# Side-chain changes in an antibody Fv modelled against an excisionase family protein

Target, an excisionase family DNA-binding protein from Actinomycetes: MTDATDAIDTEPWSRERIAALGPTTDVPTAASVLGIGAWTVYELIRRNEWDSTRVLRLGRRIRIPTQDLVRLLYALPVDEAPVVSAATTV

Starting Fv, numbered sequentially along each chain: VH: EVQLVESGPSLVKPSQTLSLTCSVTGDSIIGRVWNWIRKFPGNKLEFMGYILSARLILYKPSLKSRISITRDTSKNQYFLQLNSVTAEDTATYYCARNRRMPGFDSQAMDYWGQGTSVTVSS VL: DIQMTQTTSSLSASLGDGITISCRASQDIDNALNWYQQKPDGTVKLLIYYASNLQSGVPSRFSGSGSGTDYSLTISNLEQEDIATYFCQQSWFAVPTFGGGTKLEIK

Co-folded model of the target and the binder:
């Protein structure tokens, strides 16, 4: 049981908590931050279909930059393709 | 209180596109994962896909060729399009939010809409 | 796809009784098992997440247990409001999958 895992179990992932992970984190933690399954992230990386964040390979370890997680969660409208109102179906 | 409300047509003809809207109140859609799930006659539930943002969308593989999930953050809404529908797409469609809590349960869905019934028929 | 099996499709019980609903996964899902309640009016609520954690606002008479491939939802001291269909759902693998549901009726 890690101290970071214990502290995280009872509180929402805030910007501050994500930053406290350090500059990178592992895939299970990244998946928890994003609210998705870790196997989803691993599977998409294996199939070369994960383009949501950078992927840092350190030997056999996979690391995800924490700033990419923050950007993915809280992207400003300018960082994301605008949702075109005319493309919204009725 | 967080509320999700599905809206869209209740009857769609075969080969047409089913388009549904989930309107969210009491929470921002930014920073969370939002799901589409359907329940077939006979009570079988099927996950269809989810969206976190334009850069993170997951589709069930069997639907990938004809499904699209998008969002409009200014309206606090997200959308489902399902192309080339058949009678097999007749179901009640639900939108649902993932829990965003640290730990082991990232894909538990803590708020659901009431569902909207869609019939695909000539 | 991971199959989730709820072998009991329907249960009848009396007010005040306890019941247990079973759910089996076709592969080990490492406690990534959630339970939902769908009331007759269609309302869906999360009851239990990660096998045994009680969702906020859910009465303590609901509990979850299990590991590996075998999981259970227990409802003690049944009340009229517990009339519903109960679904298990795995969230270990990329595509979440649901059990077929167990309908609870109270006599």
């Amino acid at each position: 049981m890690t101290d970071a895992t214990d502290a995280i179990d009872t509180e929402p992932w805030s910007r501050e908590r994500i930053a406290a992970l350090g500059p990178t984190t592992d895939v299970p933690t990244a998946a928890s931050v994003l609210g998705i399954g870790a196997w989803t992230v691993y599977e998409l990386i294996r199939r070369n279909e994960w383009d949501s964040t950078r992927v840092l390979r350190l030997g056999r370890r996979i690391r995800i930059p924490t700033q990419d997680l923050v950007r993915l969660l809280y992207a400003l409208p300018v960082d994301e393709a605008p949702v075109v109102s005319a493309a919204t179906t009725v | 209180e967080v509320q999700l409300v599905e809206s869209g047509p209740s009857l769609v003809k075969p080969s047409q596109t089913l388009s549904l809207t989930c309107s969210v109140t009491g929470d921002s859609i930014i920073g969370r994962v939002w799901n589409w799930i359907r329940k077939f006659p006979g009570n079988k539930l099927e996950f269809m896909g989810y969206i976190l943002s334009a850069r993170l969308i997951l589709y069930k593989p069997s639907l990938k060729s004809r499904i699209s999930i998008t969002r409009d953050t200014s309206k606090n809404q997200y959308f489902l399009q399902l192309n080339s529908v058949t009678a097999e797409d007749t179901a009640t469609y639900y939108c649902a939010r993932n829990r965003r809590m640290p730990g082991f349960d990232s894909q538990a869905m803590d708020y659901w809409g009431q569902g909207t019934s869609v019939t695909v028929s000539s | 796809d991971i199959q989730m099996t709820q072998t009991t499709s329907s249960l009848s019980a009396s007010l005040g009784d306890g019941i247990t609903i079973s759910c089996r996964a076709s592969q080990d899902i490492d406690n990534a098992l959630n339970w939902y309640q769908q009331k007759p009016d269609g309302t869906v609520k999360l009851l239990i997440y990660y096998a045994s954690n009680l969702q906020s606002g859910v009465p303590s008479r609901f509990s979850g247990s299990g590991s590996g491939t075998d999981y259970s939802l227990t409802i003690s001291n049944l009340e009229q409001e517990d009339i519903a269909t109960y679904f298990c759902q795995q969230s270990w693998f990329a595509v979440p999958t649901f059990g077929g549901g167990t309908k609870l009726e109270i006599k």

Every structure and binding outcome here was computed rather than measured.

## Heavy-chain isoleucine in place of Val33 and tryptophan in place of Arg100

Compared with the starting design, this variant seemingly had lower predicted affinity. In CDR-H1, Val33 had touched target Gly35; in CDR-H3, Arg100 had lain against target Trp13, hydrogen-bonding to its backbone. The variant could not be positioned reliably, leaving the cause unresolved.

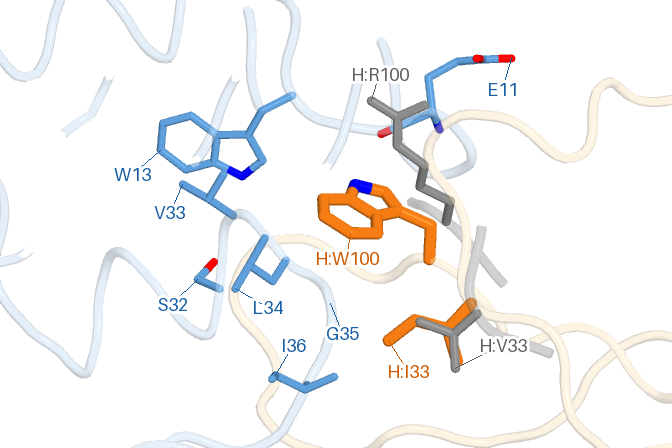
Heavy-chain tryptophan in place of Arg100 and isoleucine in place of Val33 near target Trp13 and Gly35, with old side chains gray, new ones orange and target residues blue. Dashes in these pictures mark polar contacts in a single prediction; the text counts only contacts that most of the models share.

## Heavy-chain tyrosine in place of Arg100

The predicted effect was that binding became neither stronger nor weaker. In a shifted pose, tyrosine covered target Thr10 through Trp13 and Gly35 and hydrogen-bonded to the Ser32 and Val33 backbone. Heavy-chain Gly31 lost its backbone hydrogen bond to target Leu73, possibly offsetting these gains.

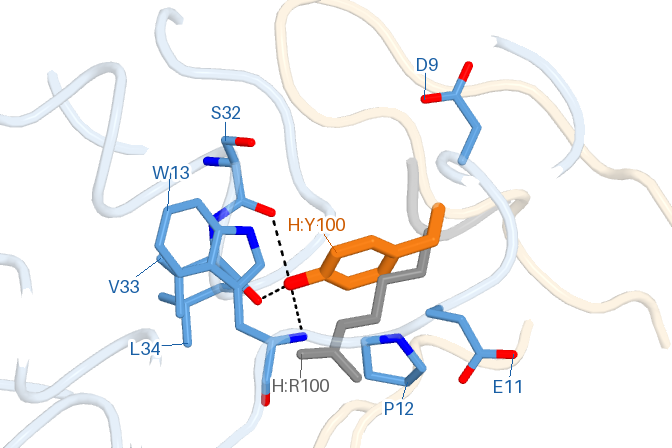
Heavy-chain tyrosine in place of Arg100 near target Pro12 and Trp13, with the old binder overlaid on the new pose.

## Heavy-chain proline in place of Gly31 and tyrosine in place of Arg100

Against the starting design, this pair won on predicted binding and was carried forward. The pose moved, and Pro31 in CDR-H1 traded glycine's backbone hydrogen bond for contact with target Pro12, Leu73 and Tyr74. Tyr100 covered target Thr10 through Trp13, hydrogen-bonding to Trp13. Since tyrosine alone had tied, proline apparently made the difference in this background, perhaps by fitting its rigid ring against nonpolar neighbors.

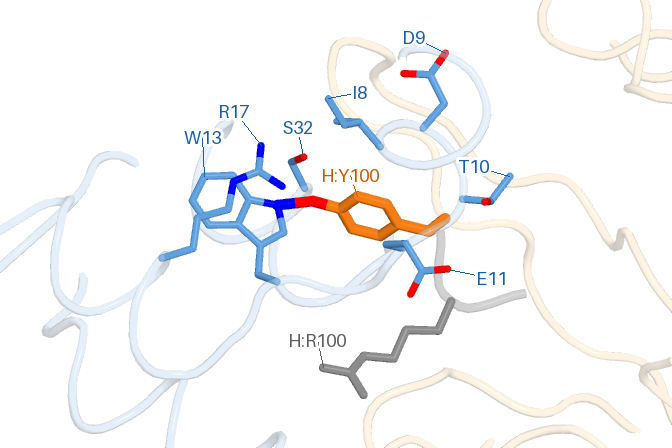
Heavy-chain tyrosine in place of Arg100 near target Thr10, Glu11 and Trp13.

## Light-chain arginine in place of Trp92

With this CDR-L3 change, predicted affinity climbed, and the variant became the best design so far. Both side chains only grazed target Trp39, and heavy-chain Ser53 lost a hydrogen bond to the target Leu72 backbone. These contacts did not explain the gain.

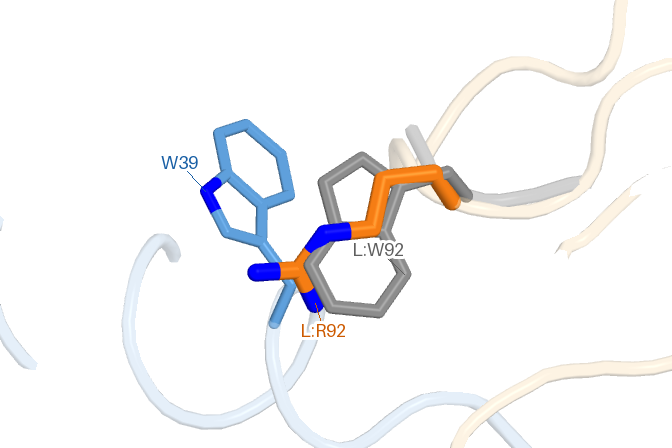
Light-chain arginine in place of Trp92 near target Trp39.

## Heavy-chain valine in place of Leu56

Introducing valine into CDR-H2 greatly decreased predicted affinity. Leucine had rested against target Trp50, whereas valine met Leu72 instead, and heavy-chain Ile30 lost contact with target Tyr74. The shorter side chain probably could not reach the tryptophan ring.

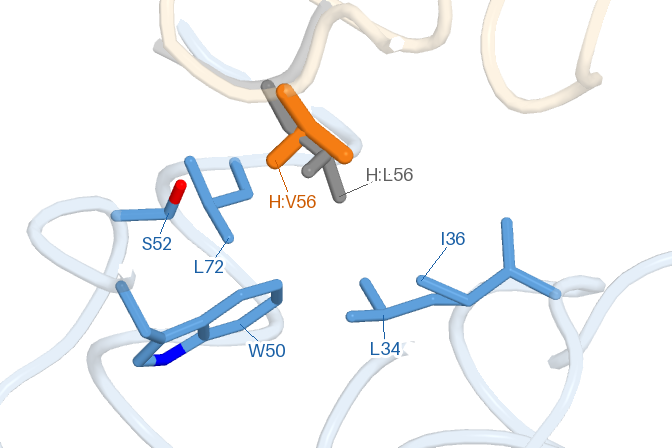
Heavy-chain valine in place of Leu56 near target Trp50 and Leu72.

## Heavy-chain leucine in place of Arg32

This variant's computed affinity was much lower than that of the best design so far. Leucine preserved the CDR-H1 contact with target Pro12 but could not replace arginine's hydrogen bond to the target Thr10 backbone. The position therefore appeared to need a polar donor as well as bulk.

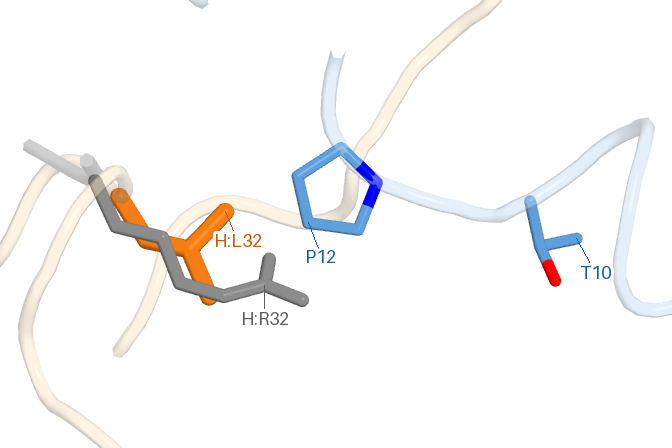
Heavy-chain leucine in place of Arg32 near target Thr10 and Pro12.

## Heavy-chain leucine in place of Ala54 and asparagine in place of Arg97

The predicted effect was much weaker binding. In CDR-H2, Ala54 had sat against target Glu80, which leucine only brushed; neither CDR-H3 residue at position 97 engaged the target consistently. The pose shifted, separating heavy-chain Pro31 from target Pro12 and breaking heavy-chain Arg32's hydrogen bond to target Thr10. Either change could have been responsible.

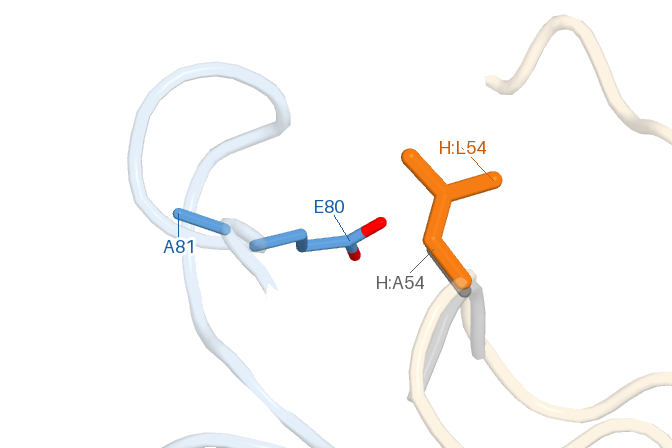
Heavy-chain leucine in place of Ala54 near target Glu80 and Ala81.

## Heavy-chain alanine in place of Leu52

Against the best design so far, alanine lost on modelled binding. This CDR-H2 leucine had nestled against target Leu34 and Leu73, which alanine scarcely reached. Heavy-chain Leu56 picked up target Leu34, but apparently could not make up for the lost hydrophobic bulk.

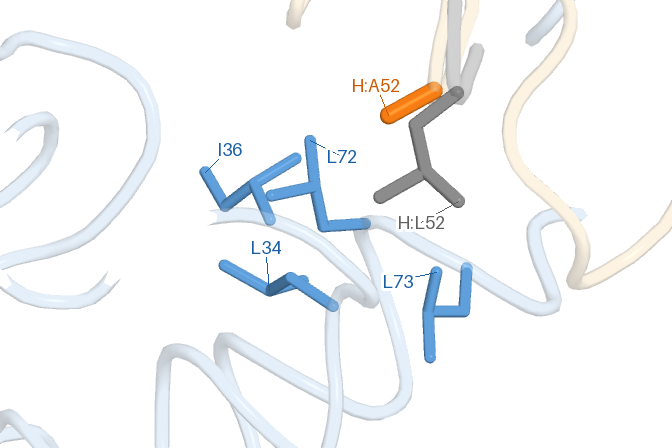
Heavy-chain alanine in place of Leu52 near target Leu34 and Leu73.

## Heavy-chain aspartate in place of Tyr100 and light-chain alanine in place of Ser56

With these changes, predicted affinity fell sharply. Tyr100 had spanned target Thr10 through Trp13, Ser32 and Gly35, hydrogen-bonding to Trp13 and the Ser32 backbone; aspartate held no lasting contact. In CDR-L2, alanine lost serine's marginal contact with target Asp6. A short acid near target Glu11 was a plausible cause, although neither change was isolated.

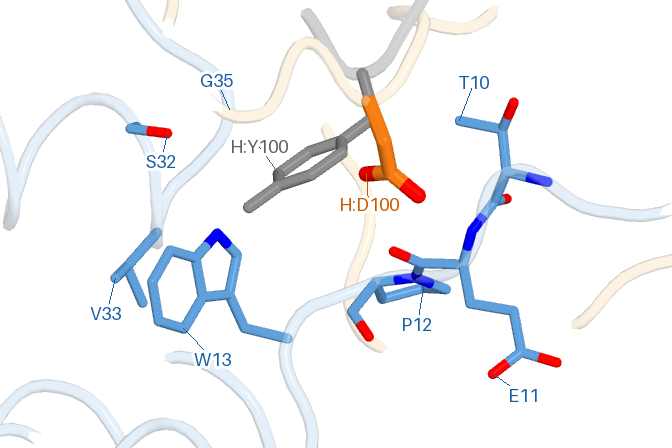
Heavy-chain aspartate in place of Tyr100 near target Glu11, Trp13 and Ser32.

## Heavy-chain lysine in place of Tyr100

Introducing lysine left predicted affinity about unchanged, and tyrosine was retained. Lysine only skimmed target Thr10 and Pro12. In the shifted pose, however, heavy-chain Gly103 formed a backbone hydrogen bond with target Ala38, and heavy-chain Phe104 met target Pro28 and Ala38. These contacts may have compensated for those lost, suggesting that the ring was not essential.

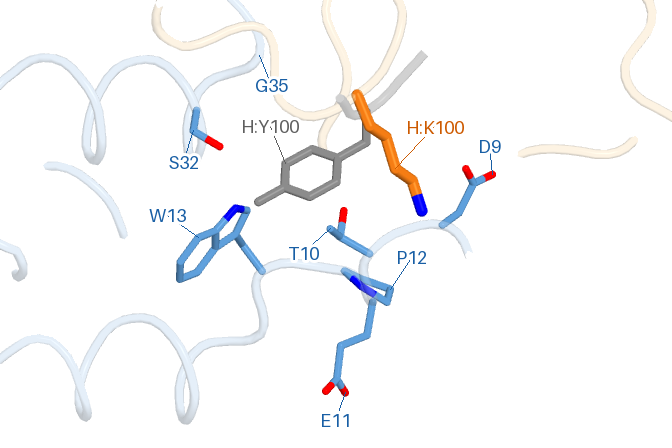
Heavy-chain lysine in place of Tyr100 near target Thr10 and Pro12.

## Light-chain tyrosine in place of Ser56

The variant's predicted affinity seemingly matched that of the best design so far, which was retained. Serine had only grazed target Asp6, and tyrosine found no stable partner. This CDR-L2 position probably lay too far out to matter much.

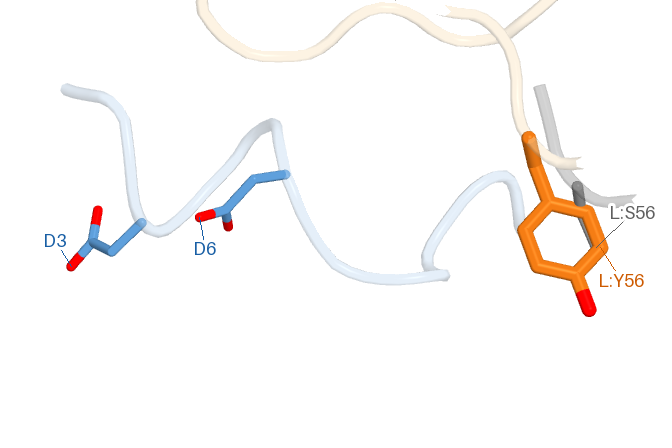
Light-chain tyrosine in place of Ser56 near target Asp3 and Asp6.

## Heavy-chain glutamate in place of Gln107

The predicted effect was stronger binding, and this CDR-H3 change was carried forward. Glutamine had loosely touched target Gly35 through Gly37. In a shifted pose, glutamate settled against target Ile36 and Gly37 and hydrogen-bonded to the Gly37 backbone, while heavy-chain Tyr100 left target Trp13. The carboxylate plausibly suited a backbone amide just ahead of a helix, where negative charge is often favorable.

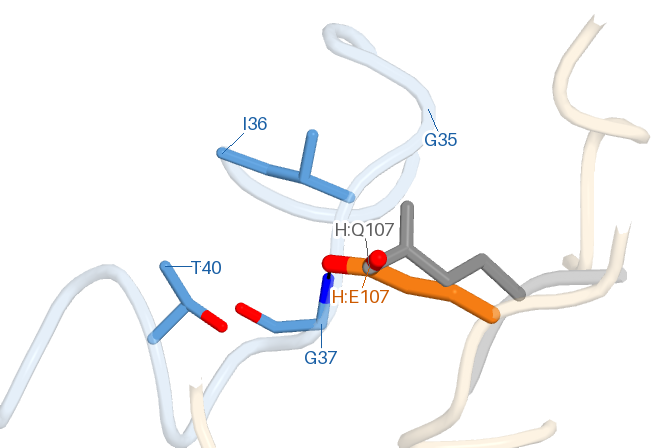
Heavy-chain glutamate in place of Gln107 near target Ile36 and Gly37.

## Heavy-chain phenylalanine in place of Leu56

Against the best design so far, phenylalanine was expected to lose on binding. It kept leucine's contacts with target Trp50 and Leu72 and added Ile36 and Leu44, but heavy-chain Val33 lost target Ile36. Together with the valine trial, this suggested a site that favored leucine's size and shape over more extensive contact.

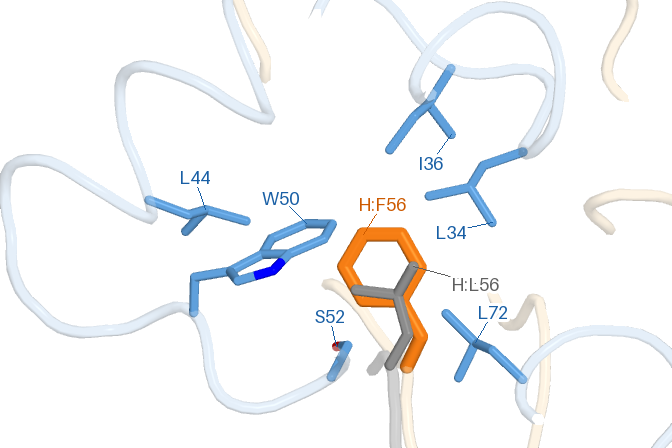
Heavy-chain phenylalanine in place of Leu56 near target Ile36, Leu44, Trp50 and Leu72.

## Heavy-chain lysine in place of Arg55

With this CDR-H2 change, predicted affinity was roughly preserved, and arginine stayed. Lysine lost the hydrogen bond to the target Asp51 backbone but kept the one from its own backbone to target Ser52. The arginine-specific bond thus seemed dispensable.

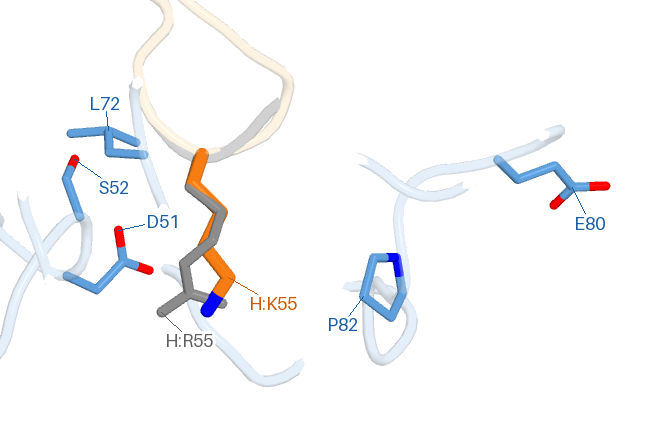
Heavy-chain lysine in place of Arg55 near target Asp51 and Ser52.

## Heavy-chain methionine in place of Val33 and arginine in place of Pro102

Introducing this pair greatly decreased predicted affinity. Methionine kept valine's contact with target Ile36. In CDR-H3, Pro102 had rested on target Asp9, whereas arginine lay against target Arg17. The pose shifted, and heavy-chain Asp105 lost contact with target Ala38. Repulsion between the arginines may have contributed, but the changes were not separated.

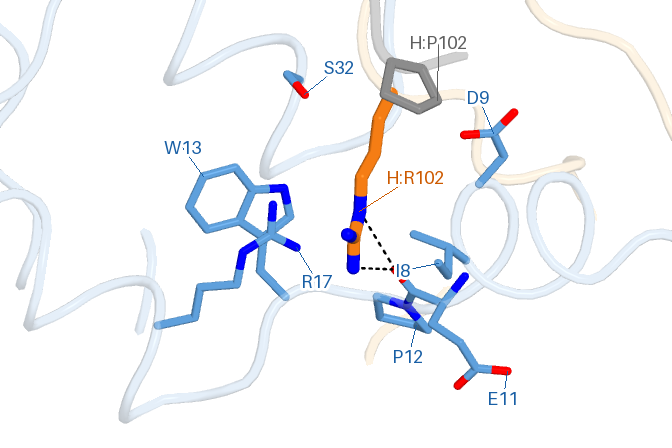
Heavy-chain arginine in place of Pro102 near target Asp9 and Arg17.

## Heavy-chain asparagine in place of Arg99

This variant seemingly had lower predicted affinity than the best design so far. The CDR-H3 arginine had only brushed target Asp9, Thr10 and Gly35, while asparagine sat against Thr10. As the pose moved, heavy-chain Val33 lost target Ile36 and heavy-chain Leu52 lost target Leu72. Those losses, or removing positive charge near an acidic segment, may have outweighed the closer contact.

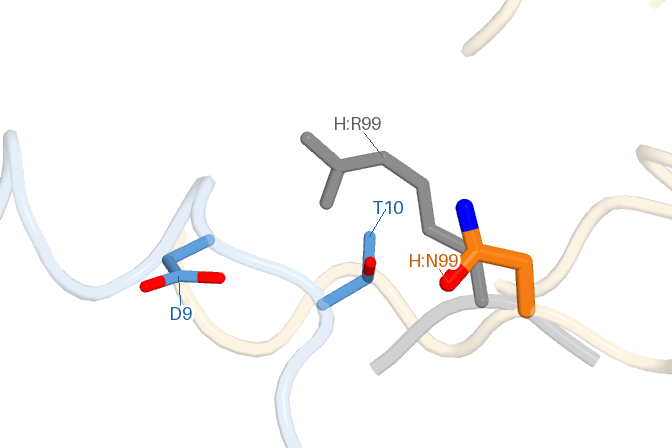
Heavy-chain asparagine in place of Arg99 near target Asp9 and Thr10.

## Heavy-chain histidine in place of Tyr50 and aspartate in place of Glu107

The computed effect was much weaker binding. Tyr50 in CDR-H2 and Glu107 had both pressed against target Ile36. In a shifted pose, histidine hardly reached it, and aspartate kept only the hydrogen bond to the target Gly37 backbone. Uncovering Ile36 was a plausible cause, though neither change could be singled out.

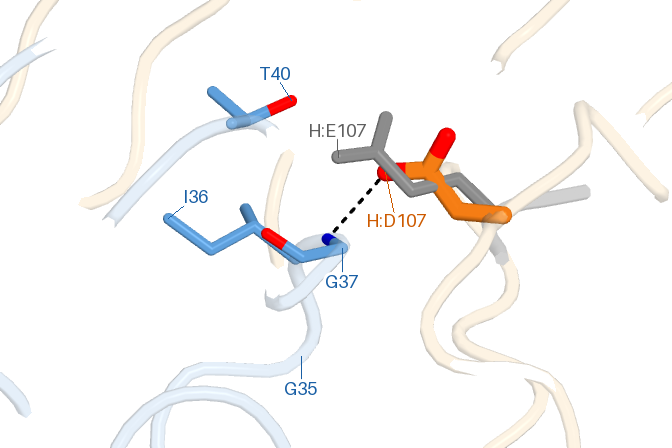
Heavy-chain aspartate in place of Glu107 near target Ile36 and Gly37.

## The final design and what the predictions favor

The best design overall carried heavy-chain Pro31, Tyr100 and Glu107 and light-chain Arg92. It had a confidently modelled interface and was predicted to bind far more strongly than the starting design.

Final sequence: VH: EVQLVESGPSLVKPSQTLSLTCSVTGDSIIPRVWNWIRKFPGNKLEFMGYILSARLILYKPSLKSRISITRDTSKNQYFLQLNSVTAEDTATYYCARNRYMPGFDSEAMDYWGQGTSVTVSS VL: DIQMTQTTSSLSASLGDGITISCRASQDIDNALNWYQQKPDGTVKLLIYYASNLQSGVPSRFSGSGSGTDYSLTISNLEQEDIATYFCQQSRFAVPTFGGGTKLEIK

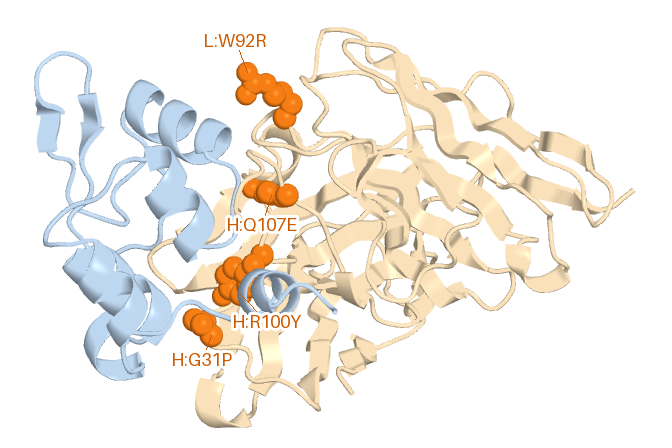
The final complex, with the target pale blue, the binder pale orange and side chains differing from the start shown as orange spheres.

The predictions favored closely fitted nonpolar side chains: heavy-chain Pro31 against target Pro12, Leu73 and Tyr74, and leucines at heavy-chain 52 and 56 against target Leu34, Trp50, Leu72 and Leu73. Target Ile36 was covered by heavy-chain Val33, Tyr50 and Glu107.

They also favored polar groups that reached the target backbone, notably heavy-chain Arg32 at target Thr10 and heavy-chain Glu107 at target Gly37. Heavy-chain 100 tolerated tyrosine, arginine or lysine, and heavy-chain 55 either basic residue. Arginine was preferred to tryptophan at light-chain 92, beside target Trp39, for reasons that remained unclear.

The predictions argued against shrinking either heavy-chain leucine, enlarging Leu56 to phenylalanine, or replacing Arg32 with leucine or Arg99 with asparagine. More tentatively, because the evidence came from paired changes, they disfavored an acid at heavy-chain 100, positive charge facing target Arg17, and shorter side chains around target Ile36.